# Fitting a nanobody to a KTSC domain

How does a binder grip a surface where aromatic rings sit among charged side chains and exposed backbone? It has to cover the greasy parts without stranding polar groups that were content in water. That is the problem at this site on a KTSC domain-containing protein from Bacteroidota. All structures and binding effects here are computed, and none is measured.

Target: MYTFITNNFMKKYIYLFIFVVLLEGRIESQSCFDLPKRFYSYSQAINEIQNAIFKFKDKLPYGKSSWISSAFFYSCDGVNGYIVISTDKDKEYIHEKVPSRIWTEFKNAISSGSYYVKNIKGRYELILSR

Starting nanobody: QVQLQESGGGLVQAGGSLTLSCAVSGLTSSNYLTGWFRQAPGKEREFVAAIISTGGTTYYTDSVKGRFTISRDNAKNTVFLQMNSLKPEDTAVYYCAAVEVTFFVDYSDASDYDYWGQGTQVTVSS

In silico complex, binder last:
Amino acid sequence: MYTFITNNFMKKYIYLFIFVVLLEGRIESQSCFDLPKRFYSYSQAINEIQNAIFKFKDKLPYGKSSWISSAFFYSCDGVNGYIVISTDKDKEYIHEKVPSRIWTEFKNAISSGSYYVKNIKGRYELILSR
Amino acid sequence: QVQLQESGGGLVQAGGSLTLSCAVSGLTSSNYLTGWFRQAPGKEREFVAAIISTGGTTYYTDSVKGRFTISRDNAKNTVFLQMNSLKPEDTAVYYCAAVEVTFFVDYSDASDYDYWGQGTQVTVSS
Repeated sequence: MYTFITNNFMKKYIYLFIFVVLLEGRIESQSCFDLPKRFYSYSQAINEIQNAIFKFKDKLPYGKSSWISSAFFYSCDGVNGYIVISTDKDKEYIHEKVPSRIWTEFKNAISSGSYYVKNIKGRYELILSR
Repeated sequence: QVQLQESGGGLVQAGGSLTLSCAVSGLTSSNYLTGWFRQAPGKEREFVAAIISTGGTTYYTDSVKGRFTISRDNAKNTVFLQMNSLKPEDTAVYYCAAVEVTFFVDYSDASDYDYWGQGTQVTVSS
């Protein structure tokens, strides 16, 4: 028992160590309070937001939309935040200053894809630095 | 023992201005939302404005945008509602409310706020 568990345990720690090292390299990017007010590009914004430490995070459950493959909500204060959406066509969309009420309604909608088009698209656009 | 004390209500002519204050004590978190709600006779209590302590982001109901300004004095834990261009339909009892944010909060939903003041009357005469 311990011999088998120890061998699998060492493999787990090796993989966990590699995973933690990769995350630590990204964790250096910052707390969500240290994010810039404006980003230079959408790809920079998505990368920095996905790698920052947020106290409040949530995700869209599987099966809530025919075209949204994933959606995440990142909030520093629990009242508003960023939404990052990935589509089945590998496109990414990002919104800022989205009220958590809007996220909650989006997540709980019968069709989250329809909710997005009606209530989020064109409203909470991330404003880039110029 | 969280306590909220409103002040600054009164009678004012239409087009006039008034400043409401809410002194907040006893909060243990540095991340809290403070809001103003109002209730006119025969109507349900409605959201007016809110401010989050972390970062200072403000929220307003549409009917007060451009006329009302919410602000916060961090040193004294006091929240202010500056009300300009007052209209008779702004007549209501104004309540200060607060919540320590530990999970997602809807700033416009009164049921999300844990602490309430006693209210201060604002009357706008024509």

Numbering is sequential along each chain, with no antibody scheme applied. Every substitution is in the binder, and each round is compared with the reference, the best design so far.

## Round 1: I52L and S108N

I52L with S108N brings a steep decline in predicted affinity. In the reference, Ile52 in CDR2 rests against the target's Asp77, while Ser108 in CDR3 grazes its Arg101. Both substitutions look mild, yet the variant has no reliable pose to show which one matters.

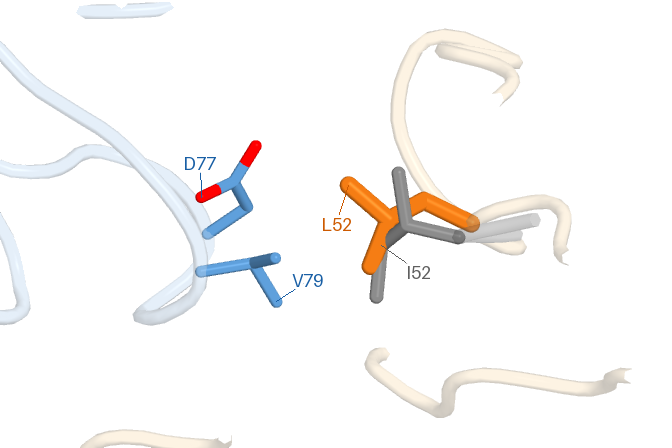
I52L beside target Asp77 and Val79, with the old side chain gray, the new one orange and target residues blue. Only one of the repeated predictions is pictured each time, with dashes for its possible hydrogen bonds; some don't hold up in repeat predictions, and the text doesn't count them.

## Round 2: Y59I and Y107Q

Versus the reference, Y59I with Y107Q is predicted to bind far worse. Tyr59 in CDR2 covers target Val79 and hydrogen-bonds to Asn80, and Tyr107 in CDR3 lies against target Val79 and Pro99. No convincing complex emerges, plausibly because that nonpolar patch loses two rings at once.

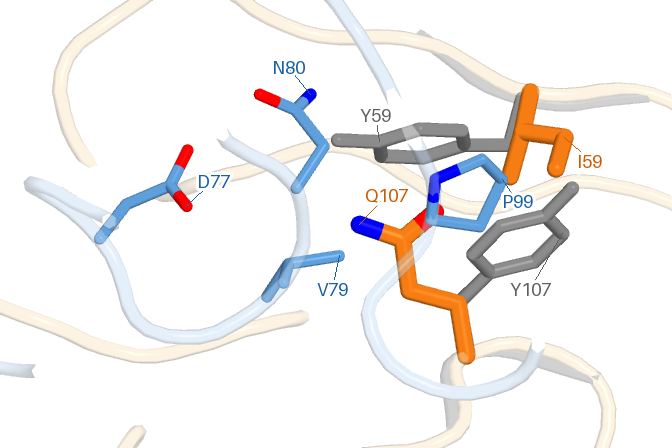
Y59I and Y107Q, overlaid on the earlier pose, with target Asp77, Val79, Asn80 and Pro99.

## Round 3: N31L and F103G

N31L with F103G seems to favor complex formation in the model, and becomes the reference. In CDR1, Asn31 hydrogen-bonds to the backbone of target Asp77, whereas Leu31 packs against both Asp77 and Phe56. Covering that ring may repay the lost bond, though F103G could also contribute. Binder position 103 only skims target Phe56 and Gly78 before and after, and binder Val101 loses its contact with Gly78.

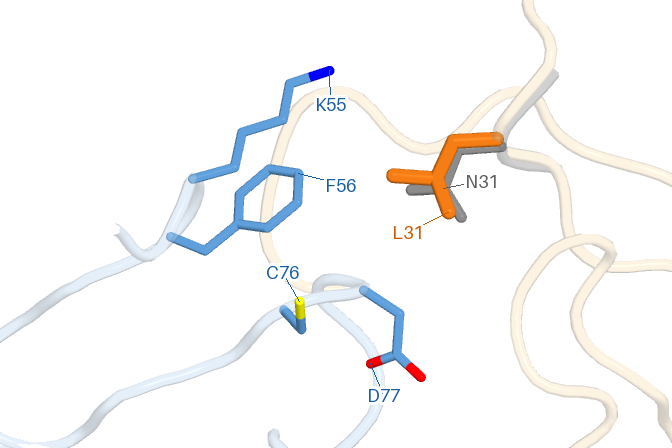
N31L with target Lys55, Phe56, Cys76 and Asp77.

## Round 4: S30D, T54I and D109S

Predicted affinity falls sharply with S30D, T54I and D109S. Thr54 in CDR2 sits against target Phe33, while Ser30 in CDR1 and Asp109 in CDR3 make no lasting contact. The variant's placement is uncertain, and the old contacts do not explain the drop.

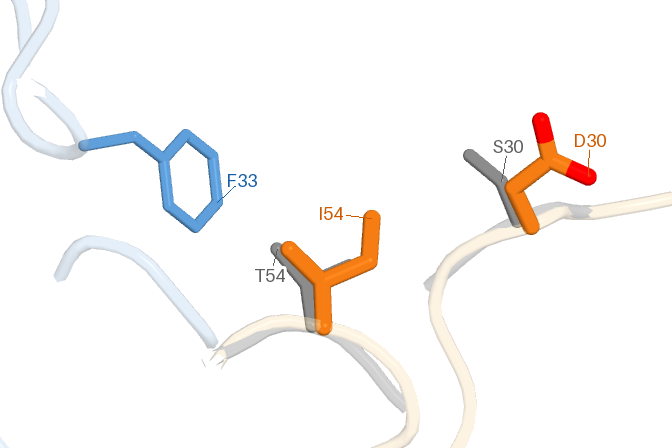
T54I and S30D, overlaid on the earlier pose, with target Phe33.

## Round 5: L31Q and S108L

The L31Q and S108L variant is expected to bind much more weakly, and finds no dependable pose. Glutamine puts a polar amide where Leu31 meets target Phe56 and Asp77, which may be costly. Ser108 has no steady contact in this reference, but its substitution could share the blame.

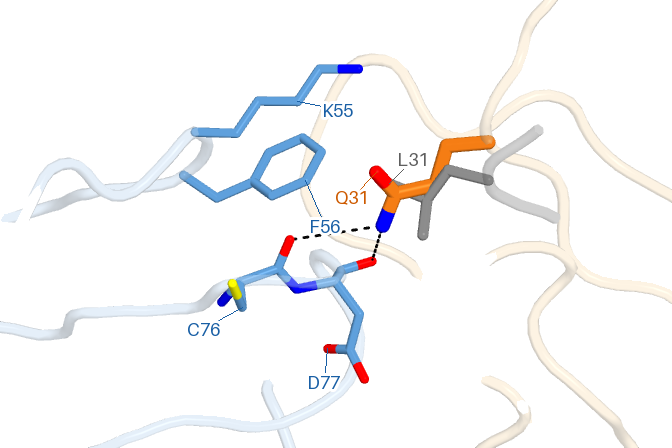
L31Q with target Lys55, Phe56, Cys76 and Asp77.

## Round 6: I52T, T54I and D114K

Together, I52T, T54I and D114K appear to favor the modelled complex, and all three carry forward. Thr52 only brushes target Asp77 and Val79, giving up the packing of Ile52 against Asp77. Ile54 keeps the contact with target Phe33, and its hydrocarbon side chain may suit the ring better than threonine does. Position 114 in CDR3 stays clear of the target. T54I also appears in round 4, so its companions evidently matter.

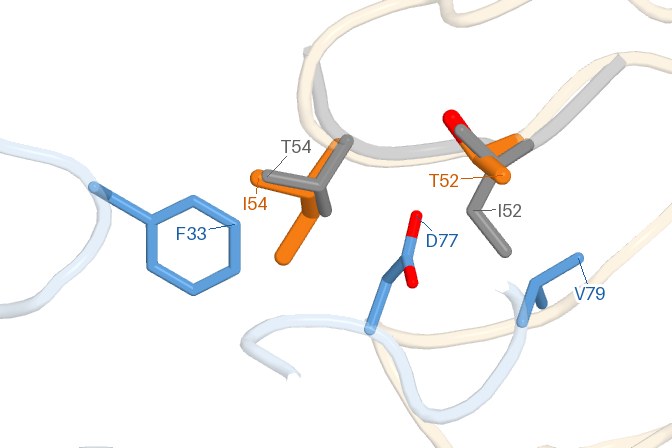
I52T and T54I with target Phe33, Asp77 and Val79.

## Round 7: Y59A and D106G

Y59A with D106G gives a large drop in computed affinity and no trustworthy pose. Alanine lacks the ring and hydroxyl that Tyr59 offers target Val79 and Asn80. Glycine removes the carboxylate of Asp106 in CDR3, which by now forms a salt bridge with target Arg101. Either loss could be responsible.

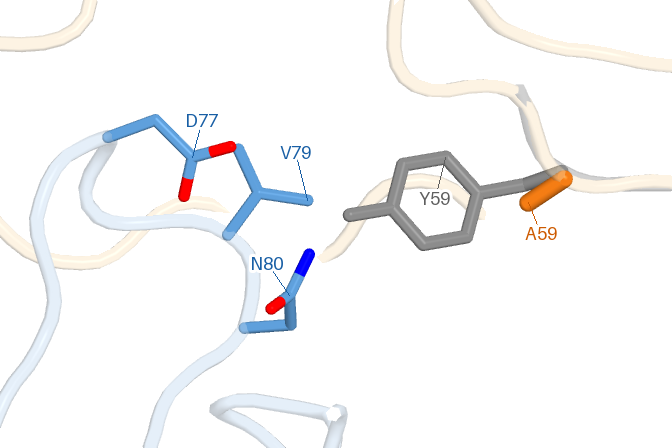
Y59A, overlaid on the earlier pose, with target Asp77, Val79 and Asn80.

## Round 8: V101I and D109S

With V101I and D109S, the nanobody is predicted to bind better, making this the new reference. In CDR3, Val101 contacts target Phe56 and, in the outgoing reference, Gly78 again. Ile101 packs against Phe56 alone, binder Leu33 loses its contact with target Val79, and position 109 remains out of contact. The extra carbon may fit the ring better, but the contacts do not clearly explain the gain.

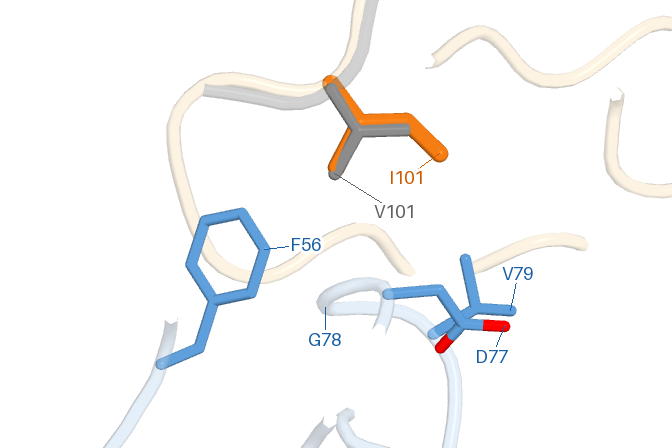
V101I with target Phe56, Asp77, Gly78 and Val79.

## Round 9: T102S and F104Y

T102S with F104Y seems to strongly disfavor complex formation, and the model settles on no pose. In CDR3, Thr102 just reaches target Phe56, but Phe104 nestles among the target's Phe56, Asp58, Phe73, Gly78 and Ser100. Such an enclosed spot may have no room for tyrosine's hydroxyl.

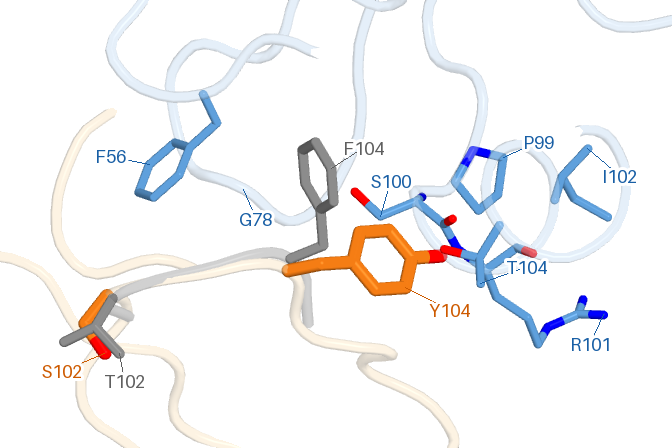
F104Y and T102S, overlaid on the earlier pose, with target residues including Phe56, Gly78 and Ser100.

## Round 10: S30D, Y32N and T34V

S30D, Y32N and T34V leave predicted affinity about where it was, so the reference stands. None of these CDR1 positions holds a steady contact with the target before or after, which probably explains the tolerance.

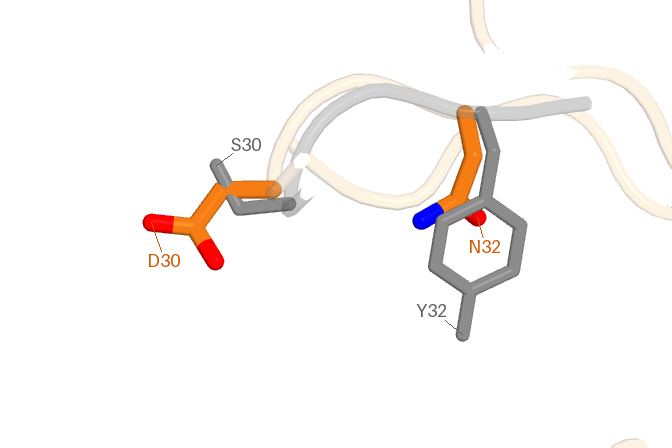
S30D and Y32N, with no target residue near enough to draw.

## Round 11: T57F, I101V and F104Y

Versus the reference, T57F, I101V and F104Y together are predicted to bind far worse, with no credible pose. Phenylalanine adds bulk in CDR2 where Thr57 skims target Asp77 and Asn80, and valine shortens the side chain against target Phe56. F104Y is shared with round 9, which adds suspicion without isolating it.

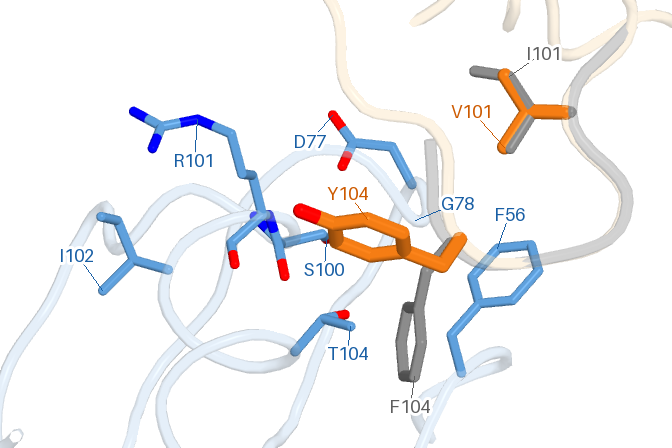
F104Y and I101V, overlaid on the earlier pose, with target residues including Phe56, Gly78 and Ser100.

## Round 12: L31S, Y59S and D106G

L31S, Y59S and D106G appear to work heavily against the modelled complex. They remove the leucine on target Phe56, the tyrosine on target Val79 and Asn80, and the charge opposite target Arg101. Such small residues probably cannot replace those contacts, and no clear pose remains.

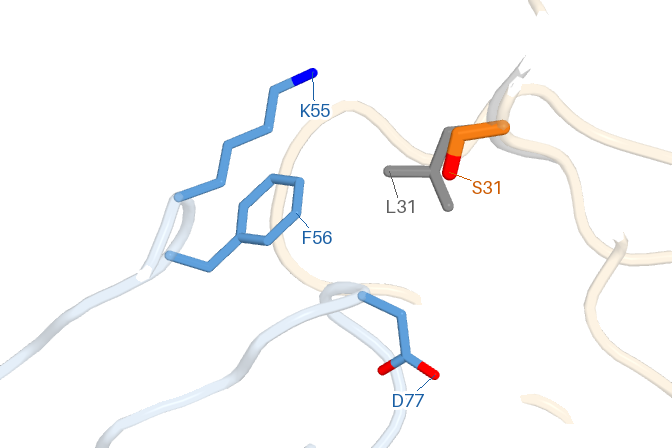
L31S, overlaid on the earlier pose, with target Lys55, Phe56 and Asp77.

## Round 13: L31M, Y59F and G103K

Computed affinity declines steeply with L31M, Y59F and G103K. Met31 leaves target Phe56 and Asp77 for Arg101, while Lys103 grazes target Asn80 and Pro99 instead of Phe56 and Gly78. Phe59 packs against target Asp77 and Val79 but has no hydroxyl for Asn80. Shifts this large suggest that the whole nanobody sits differently.

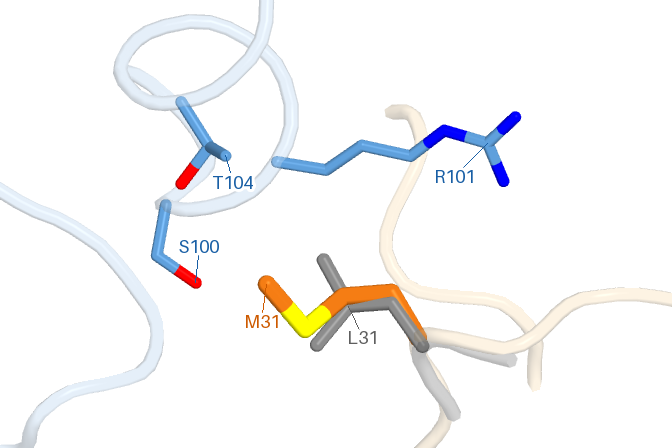
L31M, with the old binder overlaid on the new pose, near target Ser100, Arg101 and Thr104.

## Round 14: T52R, I101T and S108T

The T52R, I101T and S108T variant is expected to bind far less well, and cannot be placed with confidence. Arginine may crowd the spot where Thr52 brushes target Asp77 and Val79, despite the attractive charge. Thr101 brings a hydroxyl to where isoleucine covers target Phe56. Ser108 makes only glancing contact with target Arg101.

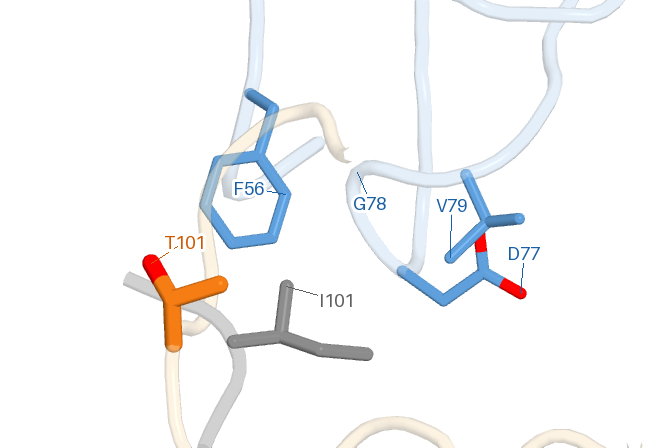
I101T, overlaid on the earlier pose, with target Phe56, Asp77, Gly78 and Val79.

## Round 15: L31Y and V105L

L31Y with V105L seems to markedly disfavor binding in the model. Tyr31 lies against target Lys55, abandoning Phe56 and Asp77. Leu105 in CDR3 keeps valine's backbone-to-backbone hydrogen bond with target Gly78. Binder Leu33 and Thr52 gain packing on target Val79 and Asp77 respectively, but this apparently fails to offset the losses, which include binder Tyr107's contact with target Pro99.

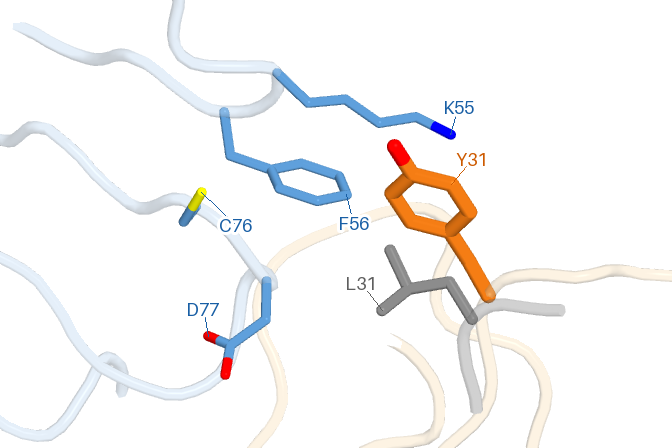
L31Y with target Lys55, Phe56, Cys76 and Asp77.

## Round 16: I54Y, Y59N and F104V

I54Y, Y59N and F104V bring a large fall in predicted affinity. Tyr54 still meets target Phe33, but Asn59 hardly reaches target Val79 and Asn80. Val104 retains only target Ser100, probably underfilling phenylalanine's pocket, and binder Leu31 slips off target Phe56. Binder Leu33 gains target Val79, and binder Val105 gains a backbone hydrogen bond to target Ser100, seemingly too little to compensate.

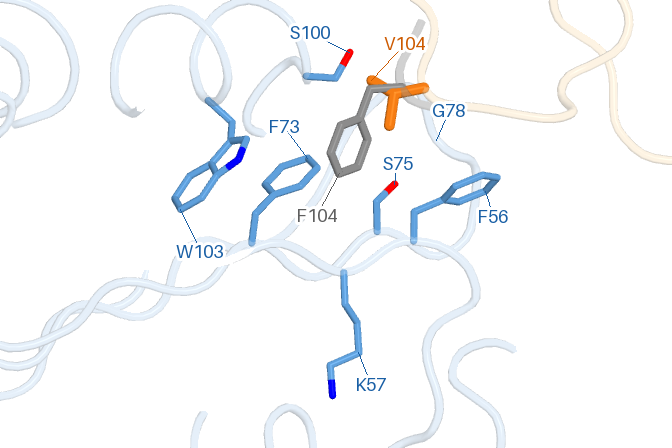
F104V with target residues including Phe56, Phe73, Gly78 and Ser100.

## What this target wants

The best design is the reference from round 8, carrying N31L, I52T, T54I, V101I, F103G, D109S and D114K. It is predicted to bind far better than the start, with a confidently modelled interface.

Final nanobody: QVQLQESGGGLVQAGGSLTLSCAVSGLTSSLYLTGWFRQAPGKEREFVAAITSIGGTTYYTDSVKGRFTISRDNAKNTVFLQMNSLKPEDTAVYYCAAVEITGFVDYSSASDYKYWGQGTQVTVSS

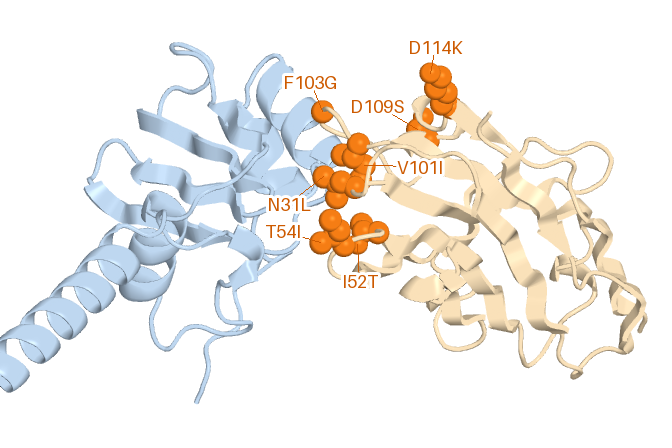
The final complex, with the target pale blue, the binder pale orange and side chains that differ from the start as orange spheres.

The predictions favor branched aliphatic side chains against the target's exposed rings: binder Leu31 and Ile101 on Phe56, and binder Ile54 on Phe33. They favor binder Phe104 in the pocket lined by target Phe56 and Phe73, and binder Tyr59 and Tyr107 over target Val79, with Tyr107 also covering Pro99.

Polar links complete the predicted interface. The binder's Tyr59 hydrogen-bonds to target Asn80, its Val105 backbone pairs with target Gly78, and its Asp106 carboxylate meets target Arg101.

The predictions argue against polar or oversized replacements at binder position 31, against replacing Tyr59 or Phe104 even with close relatives, and against removing the charge at 106. Since every round combines substitutions, these preferences for single positions remain inferences.